# Swaps in a minibinder for 5-hydroxyisourate hydrolase

Target, 5-hydroxyisourate hydrolase: MWADILDWLCDCLKITTMASLESPLTTHVLNVAMGVPASNVTLRLYRQDPSSKTWQLLNTGITNADGRYPGLITKELFTAGVYKLHFETAQYWASLGDTSFYPYVEIVFTINDPGQKYHVPLLLSRFSYSTYRGS

Starting binder: QLTLEERYERLARMLVDDARELGPSSITVTIVYADGEIERFPFRLPPDDREVMREIARFIQRLVRRDPAAQ

Backbone model:
């Protein structure tokens, strides 16, 4: 009886946790210049309307202490299409007392199979940025 | 409190952990420089952490060797 209740609670917590934390699309912002995660970076996720080519805002937030933003998009909203991540990188550098050549950084990418997981990171320095994709 | 070397080791572990969750044995890093030039750097993800640290050193050396700044 108590074991059944505990199992039910564990299942509920597991389901709730997975739904709130799991995202088919993730990012991670890293400050390569200083060797630290880039916390408090404002980001926005957009999807392009295929007919009008305009950008529709899907989410906005700031990176946490680990340089991540959990729950970037839900599986329900994640469809095939062209996406853009916009990062307010100049605001980030300014908050550290630094300047950046780039006023912001955008990464545009295409999702053909929304049933898979994707990771679109941003590696920052003052005079370059990089991202990667698995192959 | 962390030395620069310790911070880079921690950063490298974060990068490797994220990349390994993708499942591939390699990644291609796209680097965008201030002058607008774009380079692609293949980055292997061998299972041995010491080999991964060598790959990260290759990546860092690429960034440092290329003049990153022009005003």
């Amino acid at each position: 009886m108590w074991a059944d209740i505990l199992d039910w609670l564990c299942d509920c917590l597991k389901i709730t946790t997975m739904a709130s934390l799991e995202s088919p699309l993730t990012t991670h912002v890293l400050n390569v210049a200083m060797g630290v995660p880039a916390s408090n970076v404002t980001l926005r996720l957009y999807r392009q309307d295929p007919s009008s080519k305009t950008w529709q805002l899907l989410n906005t937030g700031i990176t946490n202490a680990d340089g991540r933003y959990p729950g970037l998009i839900t599986k329900e909203l994640f469809t095939a299409g062209v996406y853009k991540l916009h990062f307010e990188t100049a605001q980030y550098w300014a908050s550290l007392g630094d300047t950046s050549f780039y006023p912001y950084v955008e990464i545009v990418f295409t999702i053909n199979d929304p049933g898979q997981k994707y990771h679109v990171p941003l590696l920052l320095s003052r005079f370059s940025y990089s991202t990667y994709r698995g192959s | 409190q962390l030395t620069l070397e310790e911070r880079y080791e921690r950063l490298a572990r974060m990068l490797v952990d994220d990349a390994r969750e993708l499942g591939p044995s390699s990644i291609t890093v796209t680097i965008v420089y201030a002058d607008g030039e774009i380079e692609r750097f293949p980055f292997r993800l061998p299972p041995d952490d010491r080999e991964v640290m060598r790959e990260i050193a290759r990546f860092i050396q690429r960034l440092v060797r290329r003049d990153p700044a022009a005003q």

Nothing was measured in a lab: the structures were computed, and each effect was judged from the predicted interface.

## The helices and the loop into the strand

Round 1 made D18P/T28A in the starting binder. D18, in the first helix, had hydrogen-bonded to target H28, rested against H119 and formed a salt bridge with R68. Binder T28, in the first strand, had paired backbones with target R133. Versus the starting baseline, the variant was predicted to be a far weaker binder, and it was dropped. The model could not place it reliably on the target. Proline removes the charge and tends to break helices, making it the likelier cause, though the swaps were not separated.

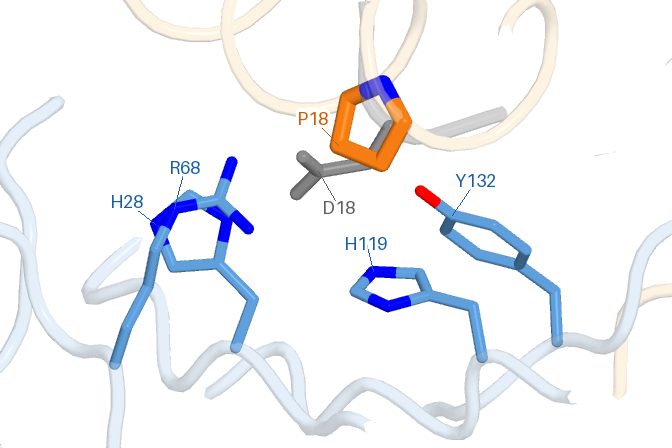
D18P with target H28, R68, H119 and Y132, showing the old side chain in gray, the new one in orange and target residues in blue. Here and below, any dashes link polar atoms that lie close in one sampled model; the description keeps to bonds found in a majority of the models.

Round 2 made L11K in the first helix, where the leucine had nestled against target L30, V32, G35 and V36. The variant's predicted binding underperformed the baseline, so leucine stayed. No trustworthy binding arrangement emerged, probably because a charged amine is costly to bury in such a nonpolar patch.

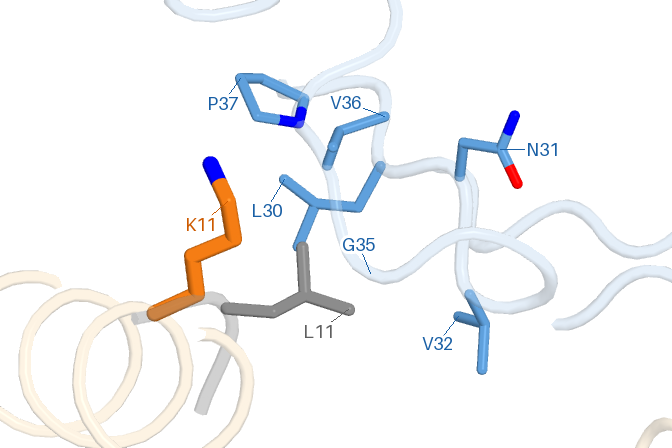
L11K, laid onto the earlier design's pose, with target L30, V32, G35 and V36.

Round 3 made R62H in the second helix, at a position with no consistent target contact. Here the swap raised predicted binding and entered the baseline. The histidine made no lasting contact either. Binder M14 newly touched target D66, but the contacts offered no clear explanation for the gain.

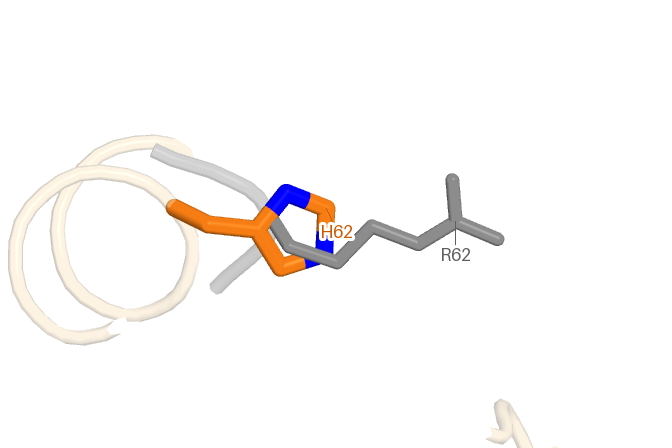
R62H, with no target residue near enough to be drawn.

Round 4 made P24W/L63Q. P24, in the loop before the strand, had touched target G134, and L63, in the second helix, had leaned on target V32. The binder bearing both was predicted to stick far better than the baseline, and both were carried forward. W24 spread across target Y132, R133, G134 and S135, while Q63 hydrogen-bonded to target S128, S130 and the L123 backbone. Binder S25 also began pairing with target S135, although binder Y8 lost hydrogen bonds. A broad ring covering the target's tail and an amide satisfying its serines could each have helped, and neither was tested alone.

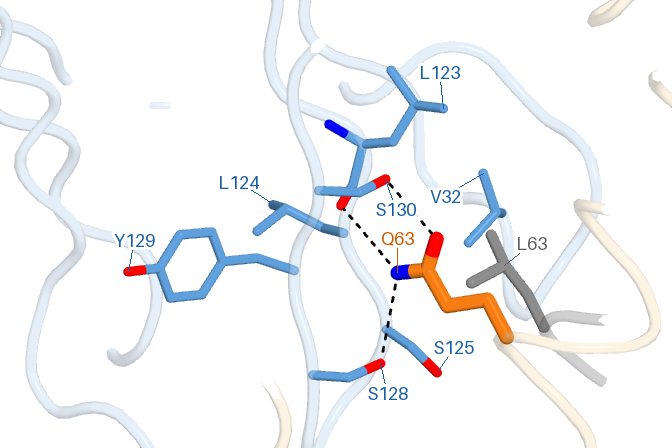
L63Q with target V32, L123, S128 and S130.

Round 5 made A19F in the first helix, where the alanine had only grazed target Y132. Versus the baseline, the variant was probably an equally good binder, and it was not kept. F19 settled against Y132, but binder D18 lost its hold on target H119 and binder L15 lost a hydrogen bond to Y132. The gains and losses may have cancelled.

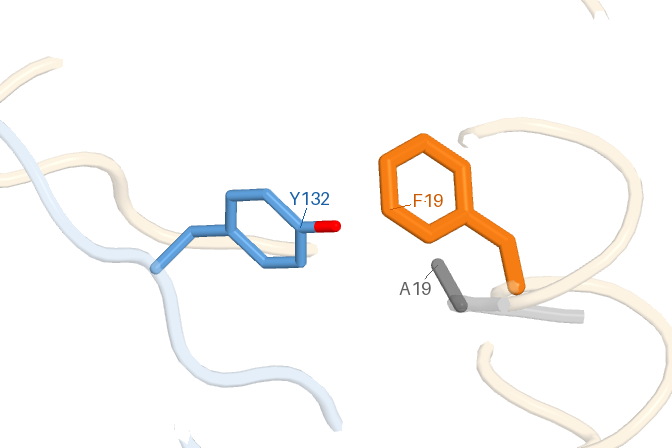
A19F with target Y132.

## The loops and their neighboring contacts

Round 6 made A34L in the loop after the strand. The alanine had sat against target F101 and F127, with its backbone hydrogen-bonded to Y102 and F127. The variant's predicted binding fell far short of the baseline, and alanine was retained. L34 made the same contacts, so these did not explain the drop. One possibility was that the larger side chain crowded the aromatic rings or strained the turn.

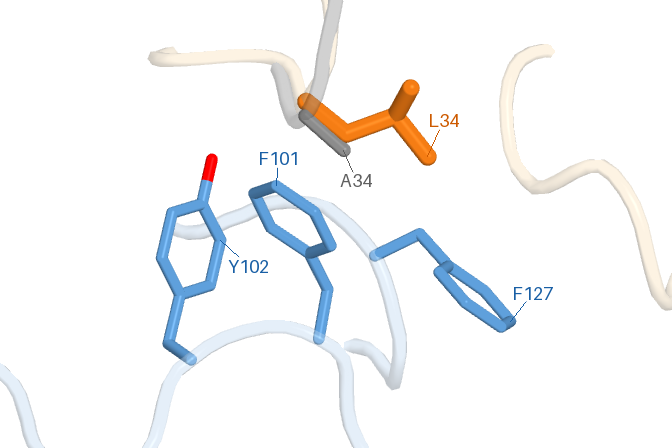
A34L with target F101, Y102 and F127.

Round 7 made L4F/D67N. L4, early in the first helix, had brushed target A33, M34 and G35. Binder D67, in the loop after the second helix, had formed a salt bridge with target R126, hydrogen-bonded to S125 and the F127 backbone, and lain against F127. Here the pair lowered predicted binding and was discarded. F4 only skimmed target M34, and N67 kept just the packing on F127. Losing the negative charge and its polar bonds seemed the likelier cause, though L4F could have contributed.

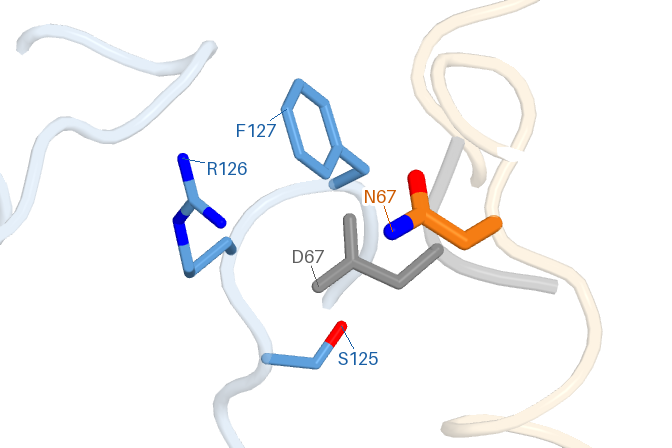
D67N with target S125, R126 and F127.

Round 8 made M14G/S26T. M14, in the first helix, had rested on target H28 and P37. Binder S26, in the strand, had held target S135 through backbone pairing and a further hydrogen bond. The binder bearing these swaps was predicted to stick worse than the baseline and was set aside. G14 made only a glancing contact with target R68, and T26 kept the pairing but lost the extra bond. Glycine removes packing surface and loosens helices, but either swap might have been responsible.

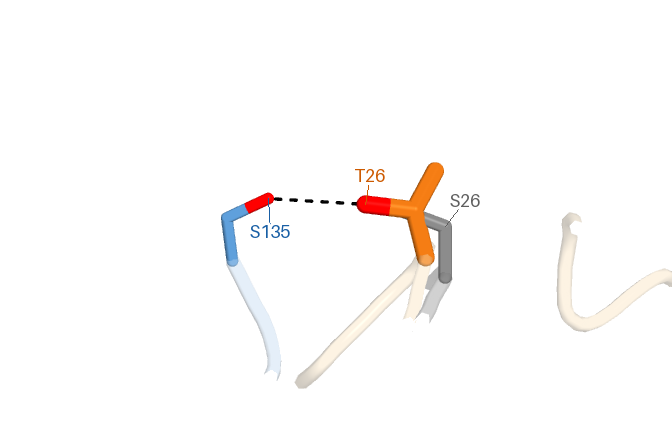
S26T with target S135.

Round 9 made I60M in the second helix, where the isoleucine had touched target V32. The variant was probably a stronger binder than the baseline, and it became the new baseline. M60 still touched target V32, binder Y8 regained packing and a hydrogen bond there, and binder L11 reached target P37. The flexible, unbranched methionine may have let both helices settle more closely around this nonpolar patch.

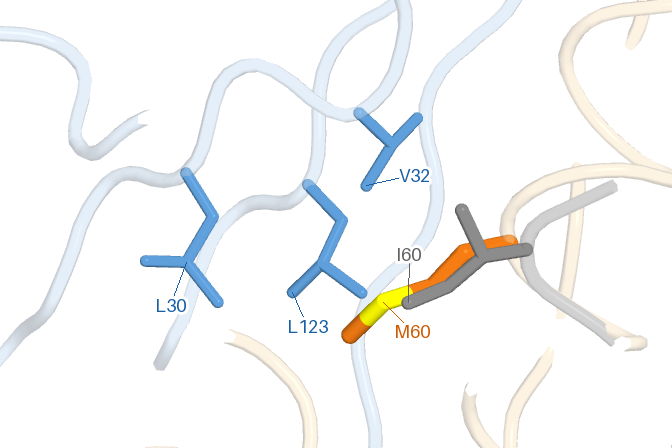
I60M with target L30, V32 and L123.

## The tail and the start of the strand

Round 10 made P68A near the binder's C terminus. The proline had lain against target F127, with a backbone hydrogen bond to R126. The variant's predicted binding paralleled the baseline, which stayed unchanged. A68 had no persistent contact, and binder D67 shifted from target R126 toward S125 and S128. That rearrangement may have made up for the loss.

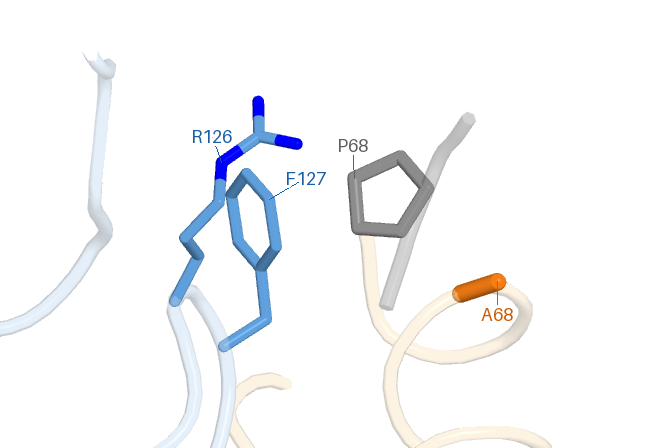
P68A with target R126 and F127.

Round 11 made S25Q at the start of the strand, where the serine had paired backbones with target S135 and made another hydrogen bond to its main chain. Here the swap kept predicted binding steady and was not adopted. Q25 preserved only the pairing, which suggested that the serine's extra bond added little.

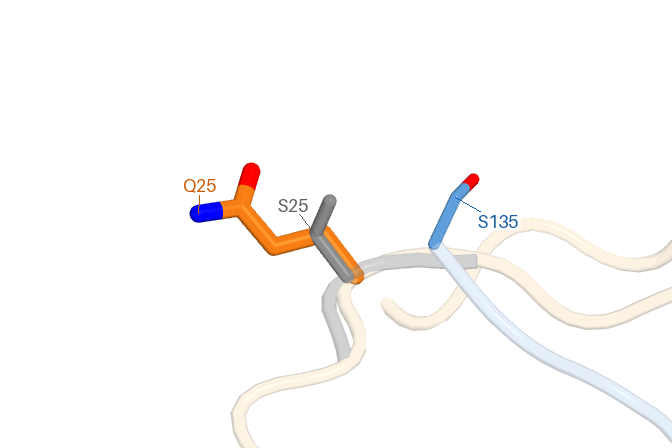
S25Q with target S135.

Round 12 made P68F, again replacing the proline that met target R126 and F127. The binder bearing it was expected to stick about as well as the baseline, so proline remained. The phenylalanine found no stable partner, and binder D67 again gained contacts with target S125 and S128. With small and large replacements both tolerated, this side chain appeared dispensable.

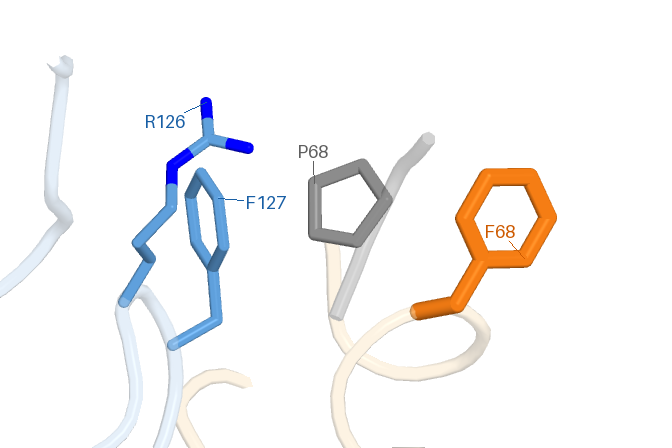
P68F with target R126 and F127.

## The strand and the helix faces

Round 13 made D18T/Y33S. Binder D18 had hydrogen-bonded to target H28 and H119 and formed the salt bridge with R68. Binder Y33, at the strand's end, had touched target S128, with its backbone bonded to Y102. Versus the baseline, the variant was predicted to be a far weaker binder, and it was dropped. The model found no dependable way to seat it. Both variants lacking D18 had now fared very poorly, which pointed to its charge and hydrogen bonds. Each carried a second swap, however, and losing the tyrosine's bulk could also have mattered.

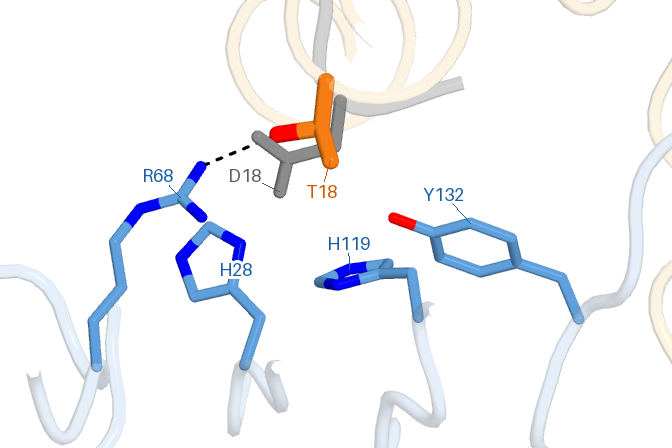
D18T with target H28, R68, H119 and Y132.

Round 14 made V29D in mid-strand, where the valine had pressed against target Y132. The variant's predicted binding underperformed the baseline, so valine stayed. D29 still touched Y132 and added a hydrogen bond to target S130, while binder L15 lost its bond to Y132. The new bond probably could not repay the cost of burying a charge, and aspartate also suits strands less well than valine.

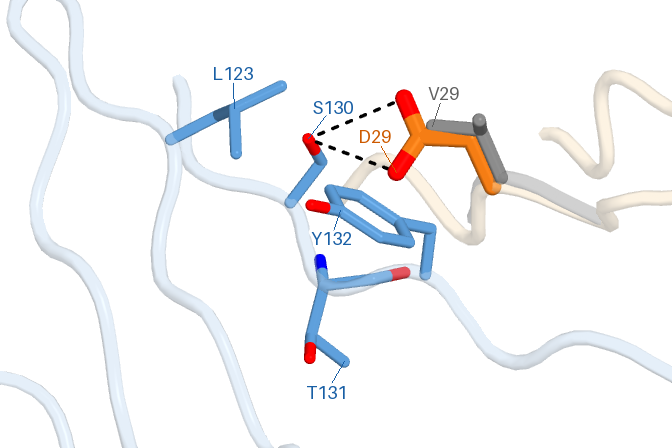
V29D with target L123, S130, T131 and Y132.

Round 15 made V32I in the binder's strand, where the valine had paired backbones with target Y129 and packed against it. Here the swap left predicted binding about level and was not kept. I32 made the same contacts, as might be expected of another branched, strand-favoring residue.

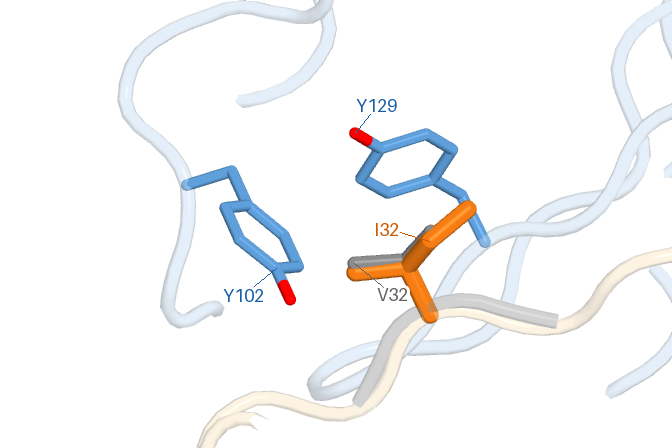
V32I with target Y102 and Y129.

Round 16 made L11M/Q63E, one swap in each helix. L11 had packed against target L30, G35, V36 and P37. Binder Q63 had touched target V32 and hydrogen-bonded to S128, S130 and the L123 backbone. The binder bearing both was predicted to stick worse than the baseline and was discarded. M11 stayed in the nonpolar patch, trading target P37 for V32, whereas E63 held no regular contact. Glutamate is charged and cannot donate hydrogen bonds as glutamine does, which made it the likelier cause, though it was not isolated.

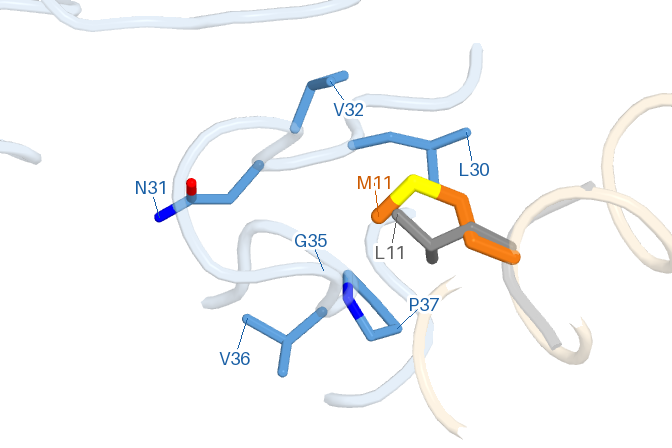
L11M with target L30, V32, G35, V36 and P37.

Round 17 made L15V/F59M. L15, in the first helix, had touched target Y132 and bonded to it through its backbone. F59, in the second helix, had rested on target L123. Versus the baseline, the variant was probably an equally good binder, and neither swap was kept. V15 retained the packing without the hydrogen bond, and M59 no longer engaged the target consistently. The lost contacts seemed to matter little, at least in this combination.

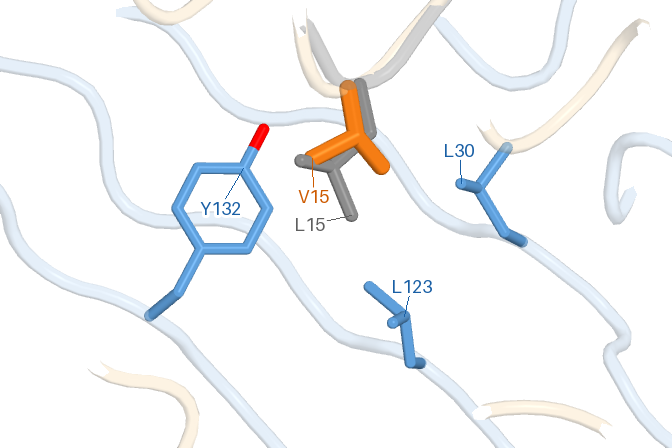
L15V with target L30, L123 and Y132.

## The whole interface

The best design came from round 9 and carried P24W/I60M/R62H/L63Q. It was predicted to bind far better than the starting binder, with a confidently modelled interface.

Its sequence: QLTLEERYERLARMLVDDARELGWSSITVTIVYADGEIERFPFRLPPDDREVMREIARFMQHQVRRDPAAQ

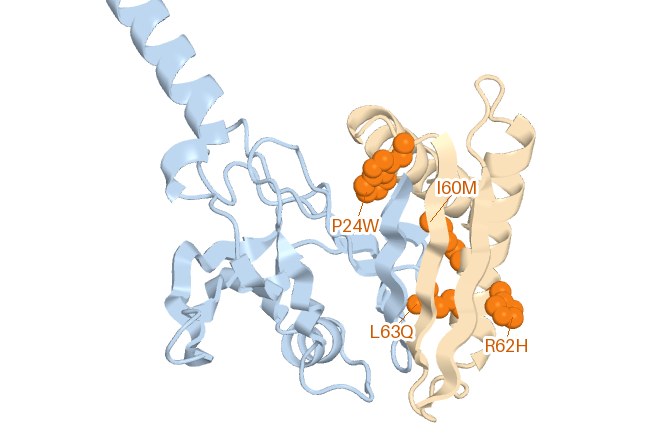
The final complex, with the target in pale blue, the binder in pale orange and the side chains that differ from the start as orange spheres.

The predictions favored a binder whose residues 25 to 34 paired backbones with the target's last strand, from S135 back to F127. Along that stretch they favored a nonpolar residue at binder position 29, against target Y132, and a small alanine at 34, between target F101 and F127. Valine and isoleucine served equally at binder position 32.

Around target L30, V32 and V36, they favored nonpolar helix side chains, with leucine at binder position 11 and methionine at 60. Tryptophan at binder 24, covering the target's tail, and glutamine at 63, bonding to target S128 and S130, gave the large predicted gain as a pair. Histidine at 62 helped for reasons that remained unclear. On evidence from paired swaps only, the predictions also favored keeping binder D18 by target H28, R68 and H119, binder D67 by target S125 and R126, and binder M14 and S26.

They disfavored lysine at binder position 11, aspartate at 29, the bulkier leucine at 34 and probably glutamate at 63. The swaps tried at binder positions 19, 25 and 68, and at 15 and 59 together, made little predicted difference.